# Reading a nanobody interface with an Enterococcus DUF2187 protein

The target, a DUF2187 domain-containing protein from Enterococcus: MASTYGFKSPQPSSLGERFSIGQEVFFEYNQETQLGIVKNKLNNSAIVKIIKSETEDLIDFTTVISYGDLVEPIM

The starting nanobody (VHH): QVQLVETGGGLVQPGGSLRLSCTASGFTFSDFIMRWVRQAPGKGLEWLSGISEDGSIKTYADSVKGRFTISRDNAKNTLYLQMNSLQPDDTAVYFCAALKFTGTRSIEDHRGKQYWGQGTQVTVSS

Folding the sequences together gives this model.
Amino acid sequence: MASTYGFKSPQPSSLGERFSIGQEVFFEYNQETQLGIVKNKLNNSAIVKIIKSETEDLIDFTTVISYGDLVEPIM
Amino acid sequence: QVQLVETGGGLVQPGGSLRLSCTASGFTFSDFIMRWVRQAPGKGLEWLSGISEDGSIKTYADSVKGRFTISRDNAKNTLYLQMNSLQPDDTAVYFCAALKFTGTRSIEDHRGKQYWGQGTQVTVSS
């Protein structure tokens, strides 16, 4: 396949449409993979709550993650 | 060998209800997060709902919240989706999926280690 350089999909608000409030998402935080849920959607990022982590102190922690750094588990 | 089998699909009138089941074998069901996902004709996959290993956390896409209810019975190795107030736009193949979360070093490792059923057709038409 030819390089996708310069044809990278739009990032900000259009990527936010792919995520639903309440949806499970994977993301890197504190150098670990976290499983969280989307609590709210901002223009370019989501407010997420960590629901599973290898670091117990992070469970229930809420943070802001860019849509480009969120991964849908089903993909 | 791992197997997930969805049942309970069919033809239903708008406003109707269906209950889908997903029966699991070949792995320890209670160790896995379970999800429902659908694919409408000509569309991509749409995540609908998820449920934690012990059933204590349930999540829903906005498009189905209030109409669909996810549940599981770990003694029967079975995942359920109760679907109420069905509309034509709910027509799709419905899949269950299983994921074991381990907190590994790679997100892609988690996505590549999911188990999927073969799907059950739900058609909502008058």
């Amino acid at each position: 396949m030819a390089s996708t350089y310069g044809f990278k999909s739009p990032q900000p608000s259009s990527l936010g449409e792919r995520f639903s409030i309440g949806q499970e998402v994977f993301f890197e935080y504190n150098q670990e993979t976290q499983l969280g849920i989307v609590k709210n959607k901002l223009n370019n990022s989501a407010i997420v709550k960590i629901i599973k982590s290898e670091t117990e102190d992070l469970i229930d922690f809420t943070t802001v993650i860019s849509y480009g750094d969120l991964v849908e588990p089903i993909m | 060998q791992v197997q997930l089998v969805e049942t309970g699909g069919g033809l239903v009138q708008p406003g109707g209800s269906l209950r889908l089941s997903c029966t699991a074998s070949g792995f320890t069901f209670s160790d896995f997060i379970m999800r429902w996902v659908r694919q409408a004709p000509g569309k991509g996959l749409e995540w609908l709902s998820g449920i934690s290993e012990d059933g204590s956390i349930k999540t829903y896409a906005d498009s189905v919240k209030g109409r669909f209810t996810i549940s599981r019975d770990n003694a029967k190795n079975t995942l359920y989706l109760q679907m109420n107030s069905l509309q034509p736009d709910d027509t799709a193949v419905y899949f269950c999926a299983a994921l074991k979360f381990t907190g590994t070093r790679s997100i892609e490792d988690h996505r590549g280690k999911q188990y999927w059923g073969q799907g059950t057709q739900v058609t909502v038409s008058s």

In the starting model, the nanobody's CDR3 loop lies across target F26 and T33 and reaches the target's tail, V71 to M75. CDR1 and CDR2 meet the charged target residues E24 and K52, while the framework rests against target G22, Q23 and I74.

Numbering runs sequentially along each chain, without an antibody scheme, and residues belong to the nanobody unless marked as the target's. Every structure and every change in binding here is computed, not measured. Each candidate is compared with the working design, the best one so far.

## The target's tail and E24

What does Q114->N, a shorter amide in CDR3, do to the starting design?

Prediction: The candidate ranks about the same and is not kept. N114 retains the hydrogen bond to the backbone of target P73 and adds contact with target I74, while W47 and R111 each lose a contact with the tail. These changes may offset each other.

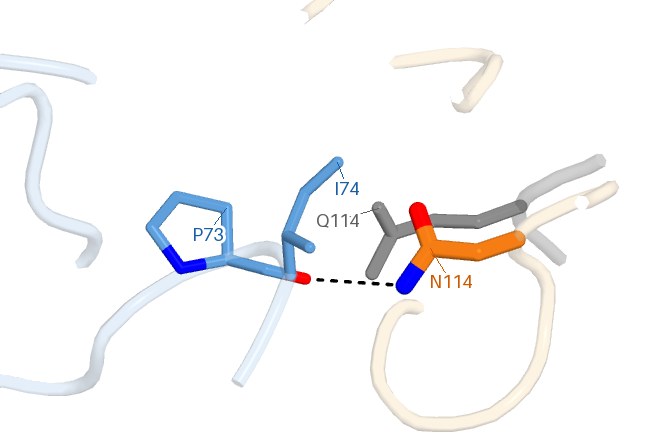
Q114->N beside target P73 and I74, with the old side chain gray, the new one orange and target residues blue. In every panel, a dashed line is a polar contact in that particular model; the discussion ignores those that don't recur across predictions.

What if R35->Y replaces a charge in CDR1 with an aromatic ring?

Prediction: It ranks better and becomes the working design. The salt bridge to target E24 gives way to a hydrogen bond, and the ring lies against target E24 and I74. T59 also gains a hydrogen bond to that glutamate. In this setting, the new contacts seem to outweigh the lost charge pair.

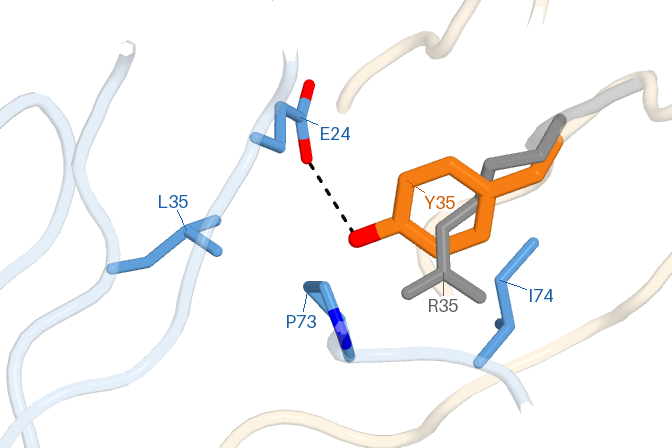
R35->Y among target E24, L35, P73 and I74.

## Along CDR3

How does G103->K fare, with a long, charged side chain where there was none?

Prediction: It ranks far worse. G103 makes backbone hydrogen bonds to target T33 and E54, but the lysine variant cannot be placed reliably on the target. Such a close backbone approach probably leaves little room for a side chain.

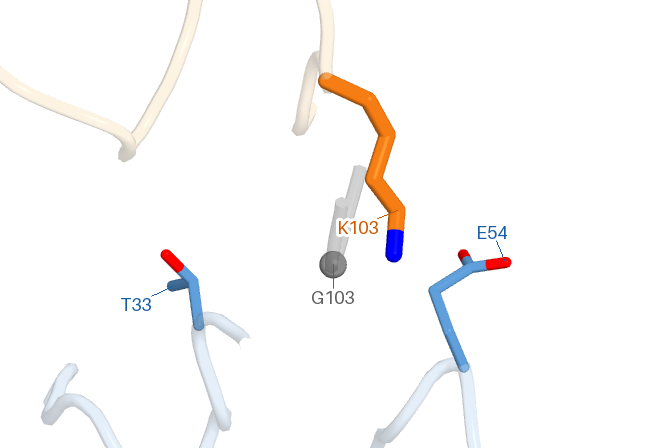
G103->K laid onto the working design's pose, near target T33 and E54.

Farther along the loop, what comes of R111->K + Q114->Y?

Prediction: The pair is predicted to bind far worse, and no dependable complex emerges. R111 normally touches target V71 and hydrogen-bonds to the backbone of target E72 and M75, while Q114 only grazes the tail. Lysine keeps the charge without arginine's broad hydrogen-bonding group, but either mutation could be responsible.

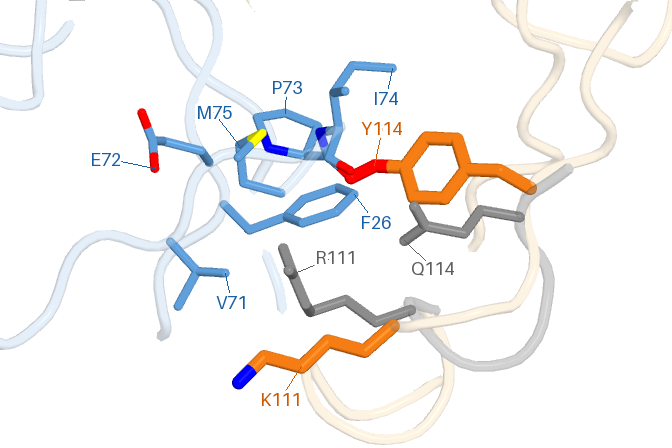
R111->K + Q114->Y beside target F26 and V71 to M75.

## Around target K52 and T33

What happens when I33->Y puts a larger side chain in CDR1?

Prediction: The candidate ranks far better and is carried forward. Both side chains lean on target K52, whose long, positively charged side chain can suit an aromatic face. The nanobody also shifts: framework W47 gains a backbone hydrogen bond with target G22 and trades packing against target G22 and Q23 for target I37 and I51. The gain may owe much to this new seating.

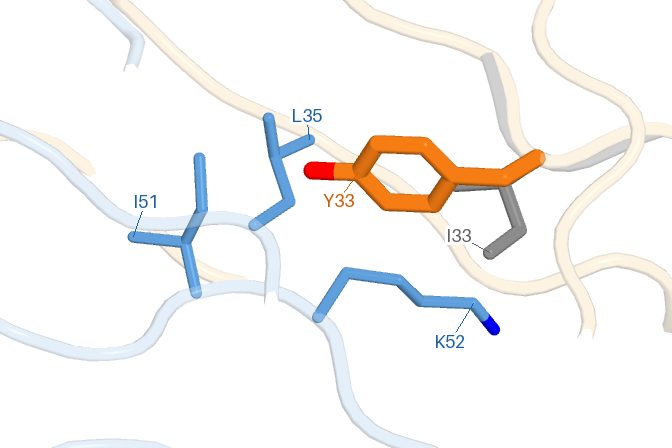
I33->Y near target L35, I51 and K52, with the old binder laid onto the new pose.

And F101->Y, which adds a hydroxyl to a CDR3 ring?

Prediction: It ranks far lower. F101 sits against target Q34, K52 and S53, whereas tyrosine meets target F26, L35 and K52 and hydrogen-bonds to the backbone of target T33. The pose shifts and W47 loses its new contacts, suggesting that satisfying the hydroxyl costs the wider fit.

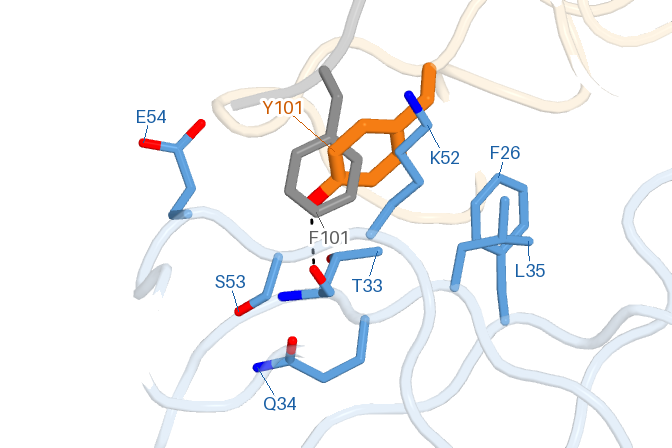
F101->Y among target F26, T33 to L35 and K52 to E54.

What does a single methyl group do in G103->A?

Prediction: Alanine is predicted to bind worse. The backbone hydrogen bond with target T33 disappears, leaving only a brush with target E54. As with lysine, the likely cause is that this spot needs glycine's small size or backbone freedom.

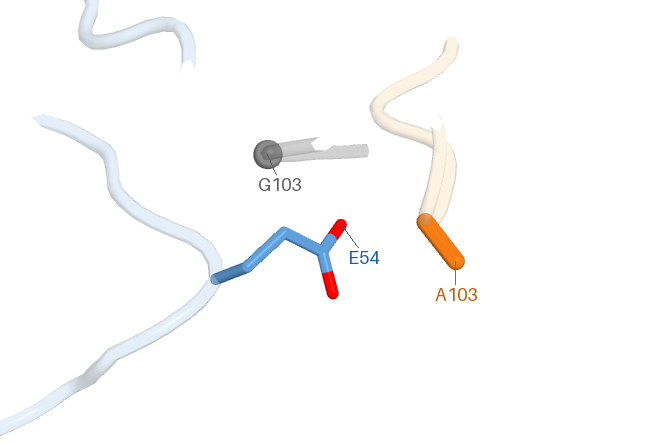
G103->A near target E54, with the old binder laid onto the new pose.

## CDR2 and its neighbours

Where does I57->Y + F101->D land?

Prediction: Far lower in the ranking, with no trustworthy bound arrangement. In the working design, I57 touches target E56 and I59, and F101 lies against target Q34, K52 and S53. Crowding at 57 or replacing the ring with a charge at 101 could each do harm.

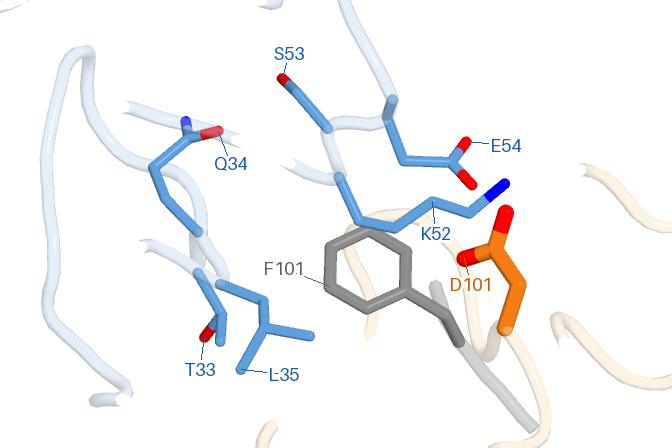
F101->D laid onto the working design's pose, near target T33 to L35 and K52 to E54.

Suppose I57->V trims one carbon from that CDR2 side chain: what follows?

Prediction: The rank is essentially unchanged, and the working design keeps isoleucine. Valine only skims target E56 and I59, so isoleucine's closer contact appears to contribute little.

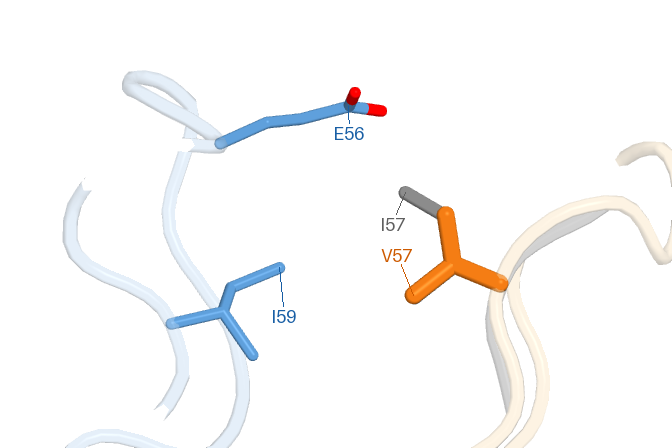
I57->V beside target E56 and I59.

How about E53->Q, similar in shape but neutral?

Prediction: It is predicted to bind far worse. E53 forms a salt bridge with target K52, and with glutamine the nanobody's placement becomes uncertain. Since size hardly changes, the negative charge is probably what matters.

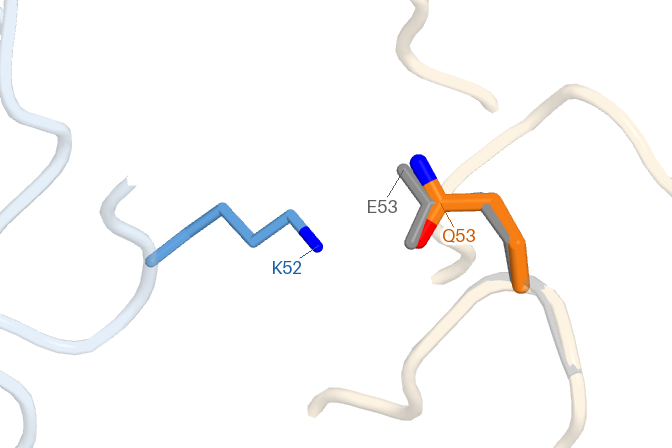
E53->Q laid onto the working design's pose, facing target K52.

## Opposite target E24

What is the effect of Y35->P?

Prediction: Proline ranks far worse. Tyrosine both rests against target E24 and hydrogen-bonds to it, whereas proline scarcely reaches it. With no backbone NH, proline may also disturb the nanobody's own strand.

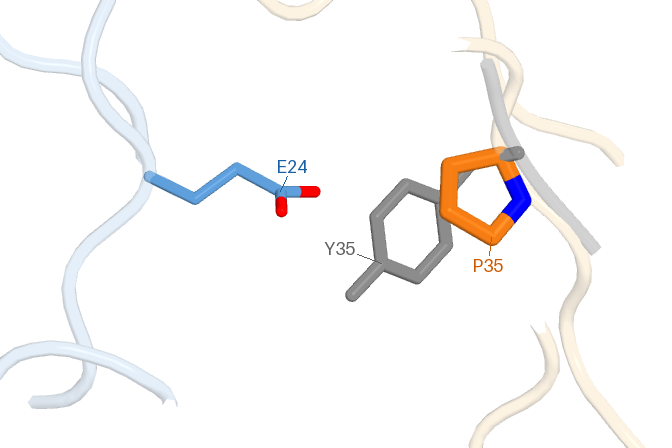
Y35->P opposite target E24.

How does a smaller polar ring, Y35->H, compare?

Prediction: It ranks lower. Histidine keeps a hydrogen bond to target E24 and touches target I74, and Y33 now bonds to that glutamate too. However, the nanobody moves, and W47 loses its backbone bond with target G22 and its contacts with target I37 and I51. That loss plausibly outweighs the local gains.

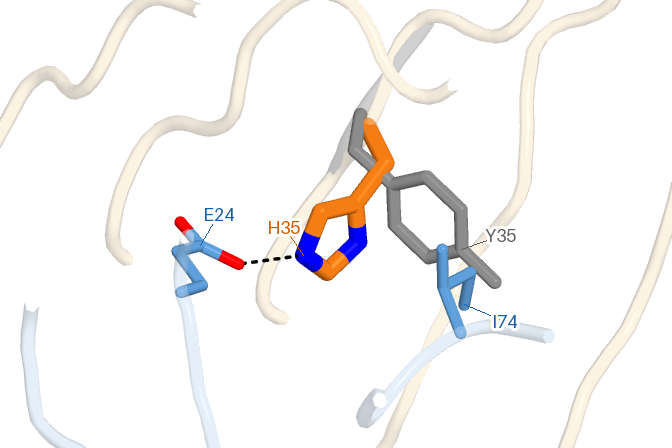
Y35->H near target E24 and I74, with the old binder laid onto the new pose.

## Across the binding loops

What results from E53->L + L99->V?

Prediction: This candidate ranks far worse and finds no convincing position on the target. Leucine cannot form E53's salt bridge with target K52, and valine shortens a side chain that meets target F26. The earlier glutamine result suggests that losing the charge could suffice, but valine's share is unknown.

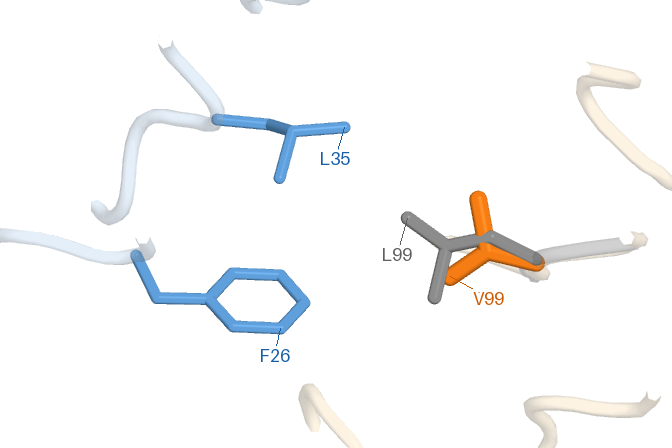
L99->V laid onto the working design's pose, near target F26 and L35.

What should we expect of F101->A + G103->K?

Prediction: It ranks far lower, with its binding geometry unresolved. Alanine removes the ring that meets target Q34, K52 and S53, while lysine replaces the glycine bonded to target T33. Lysine alone is already very costly in an earlier working design, so we learn little about alanine.

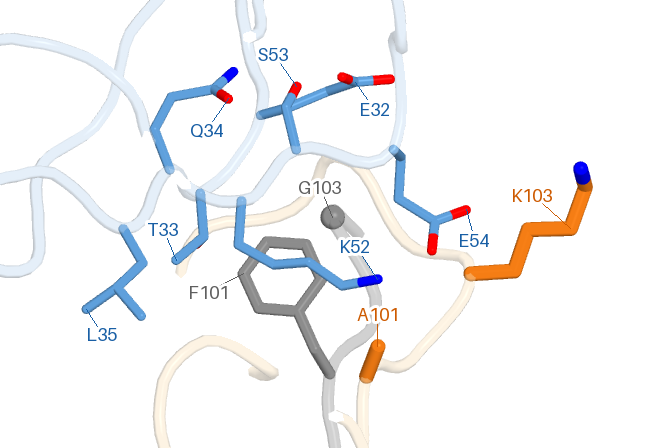
F101->A + G103->K laid onto the working design's pose, near target E32 to L35 and K52 to E54.

How does the interface respond to two large rings, H110->W + R111->W?

Prediction: The candidate is predicted to bind far worse. H110 lies against target F26 and T33, while R111 meets target F26, V71 and I74 and bonds to the backbone of target E72. The tryptophans may overfill this space, though there is no reliable model of their contacts.

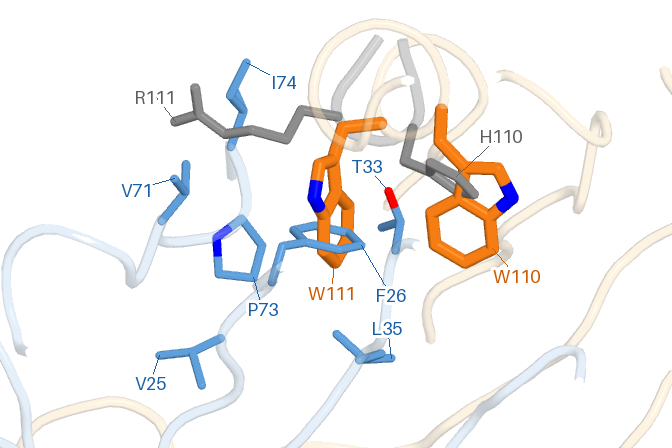
H110->W + R111->W laid onto the working design's pose, near target F26, T33, V71 and I74.

What about Y35->R + I57->V?

Prediction: The pair ranks higher, and both mutations enter the working design. R35 restores the salt bridge with target E24, and V57 touches target E56. At the target's tail, R111 and Q114 gain contacts, while framework L45 and F95 let go of target M75. Valine alone makes little difference, which points to arginine or to the combination. The preference at 35 may therefore have reversed with the arrival of Y33 and its shifted pose.

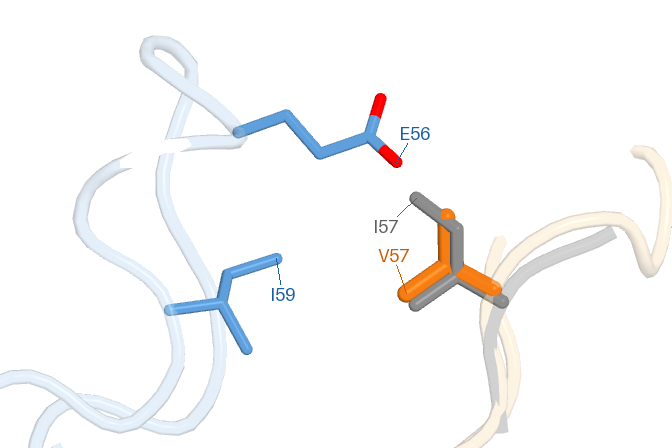
I57->V, one mutation of the pair, beside target E56 and I59.

How do two smaller CDR3 side chains, F101->L + I107->T, fare?

Prediction: They rank about level with the working design and are not adopted. L101 still meets target K52 and S53, but T107 gives up isoleucine's contacts with target F26, F27, E28 and V71. Backbone bonds from G103 and R105 to target T33 also vanish. New contacts form elsewhere with target L35 and M75, yet they do not clearly explain why the losses cost so little.

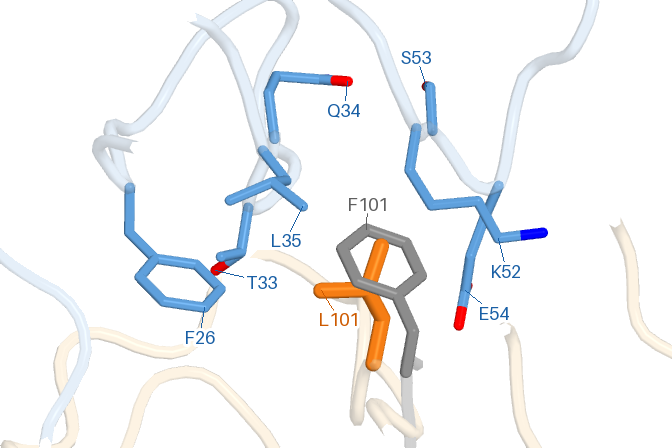
F101->L among target F26, T33 to L35 and K52 to E54.

## The whole interface

The best design overall comes from the Y35->R + I57->V candidate. It differs from the start only by I33->Y + I57->V and ranks far better than it.

Its sequence: QVQLVETGGGLVQPGGSLRLSCTASGFTFSDFYMRWVRQAPGKGLEWLSGISEDGSVKTYADSVKGRFTISRDNAKNTLYLQMNSLQPDDTAVYFCAALKFTGTRSIEDHRGKQYWGQGTQVTVSS

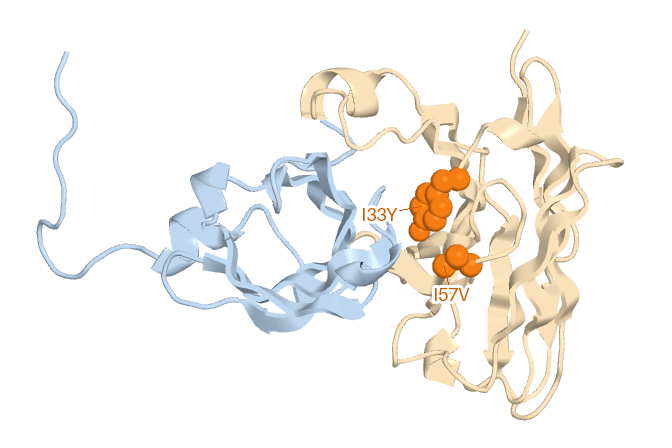
The final complex, with the target pale blue, the nanobody pale orange and side chains that differ from the start as orange spheres.

What, then, does this target want? The predictions favor meeting target K52 with both a tyrosine at 33 and a negative charge at 53. Opposite target E24, they favor a long hydrogen-bond donor at 35, apparently arginine once Y33 is present. They also favor the pose in which W47 bonds to the backbone of target G22 and rests against target I37 and I51.

In CDR3, the preference is for glycine at 103 and a nonpolar side chain at 101, either phenylalanine or, at least alongside T107, leucine. L99, H110 and R111 cover target F26 and are sensible to retain, though the evidence comes only from paired mutations. Position 57 accepts isoleucine or valine.

The predictions count against removing the charge at 53, adding a side chain at 103, adding a hydroxyl to the ring at 101, placing proline or histidine at 35, and putting tryptophans at both 110 and 111.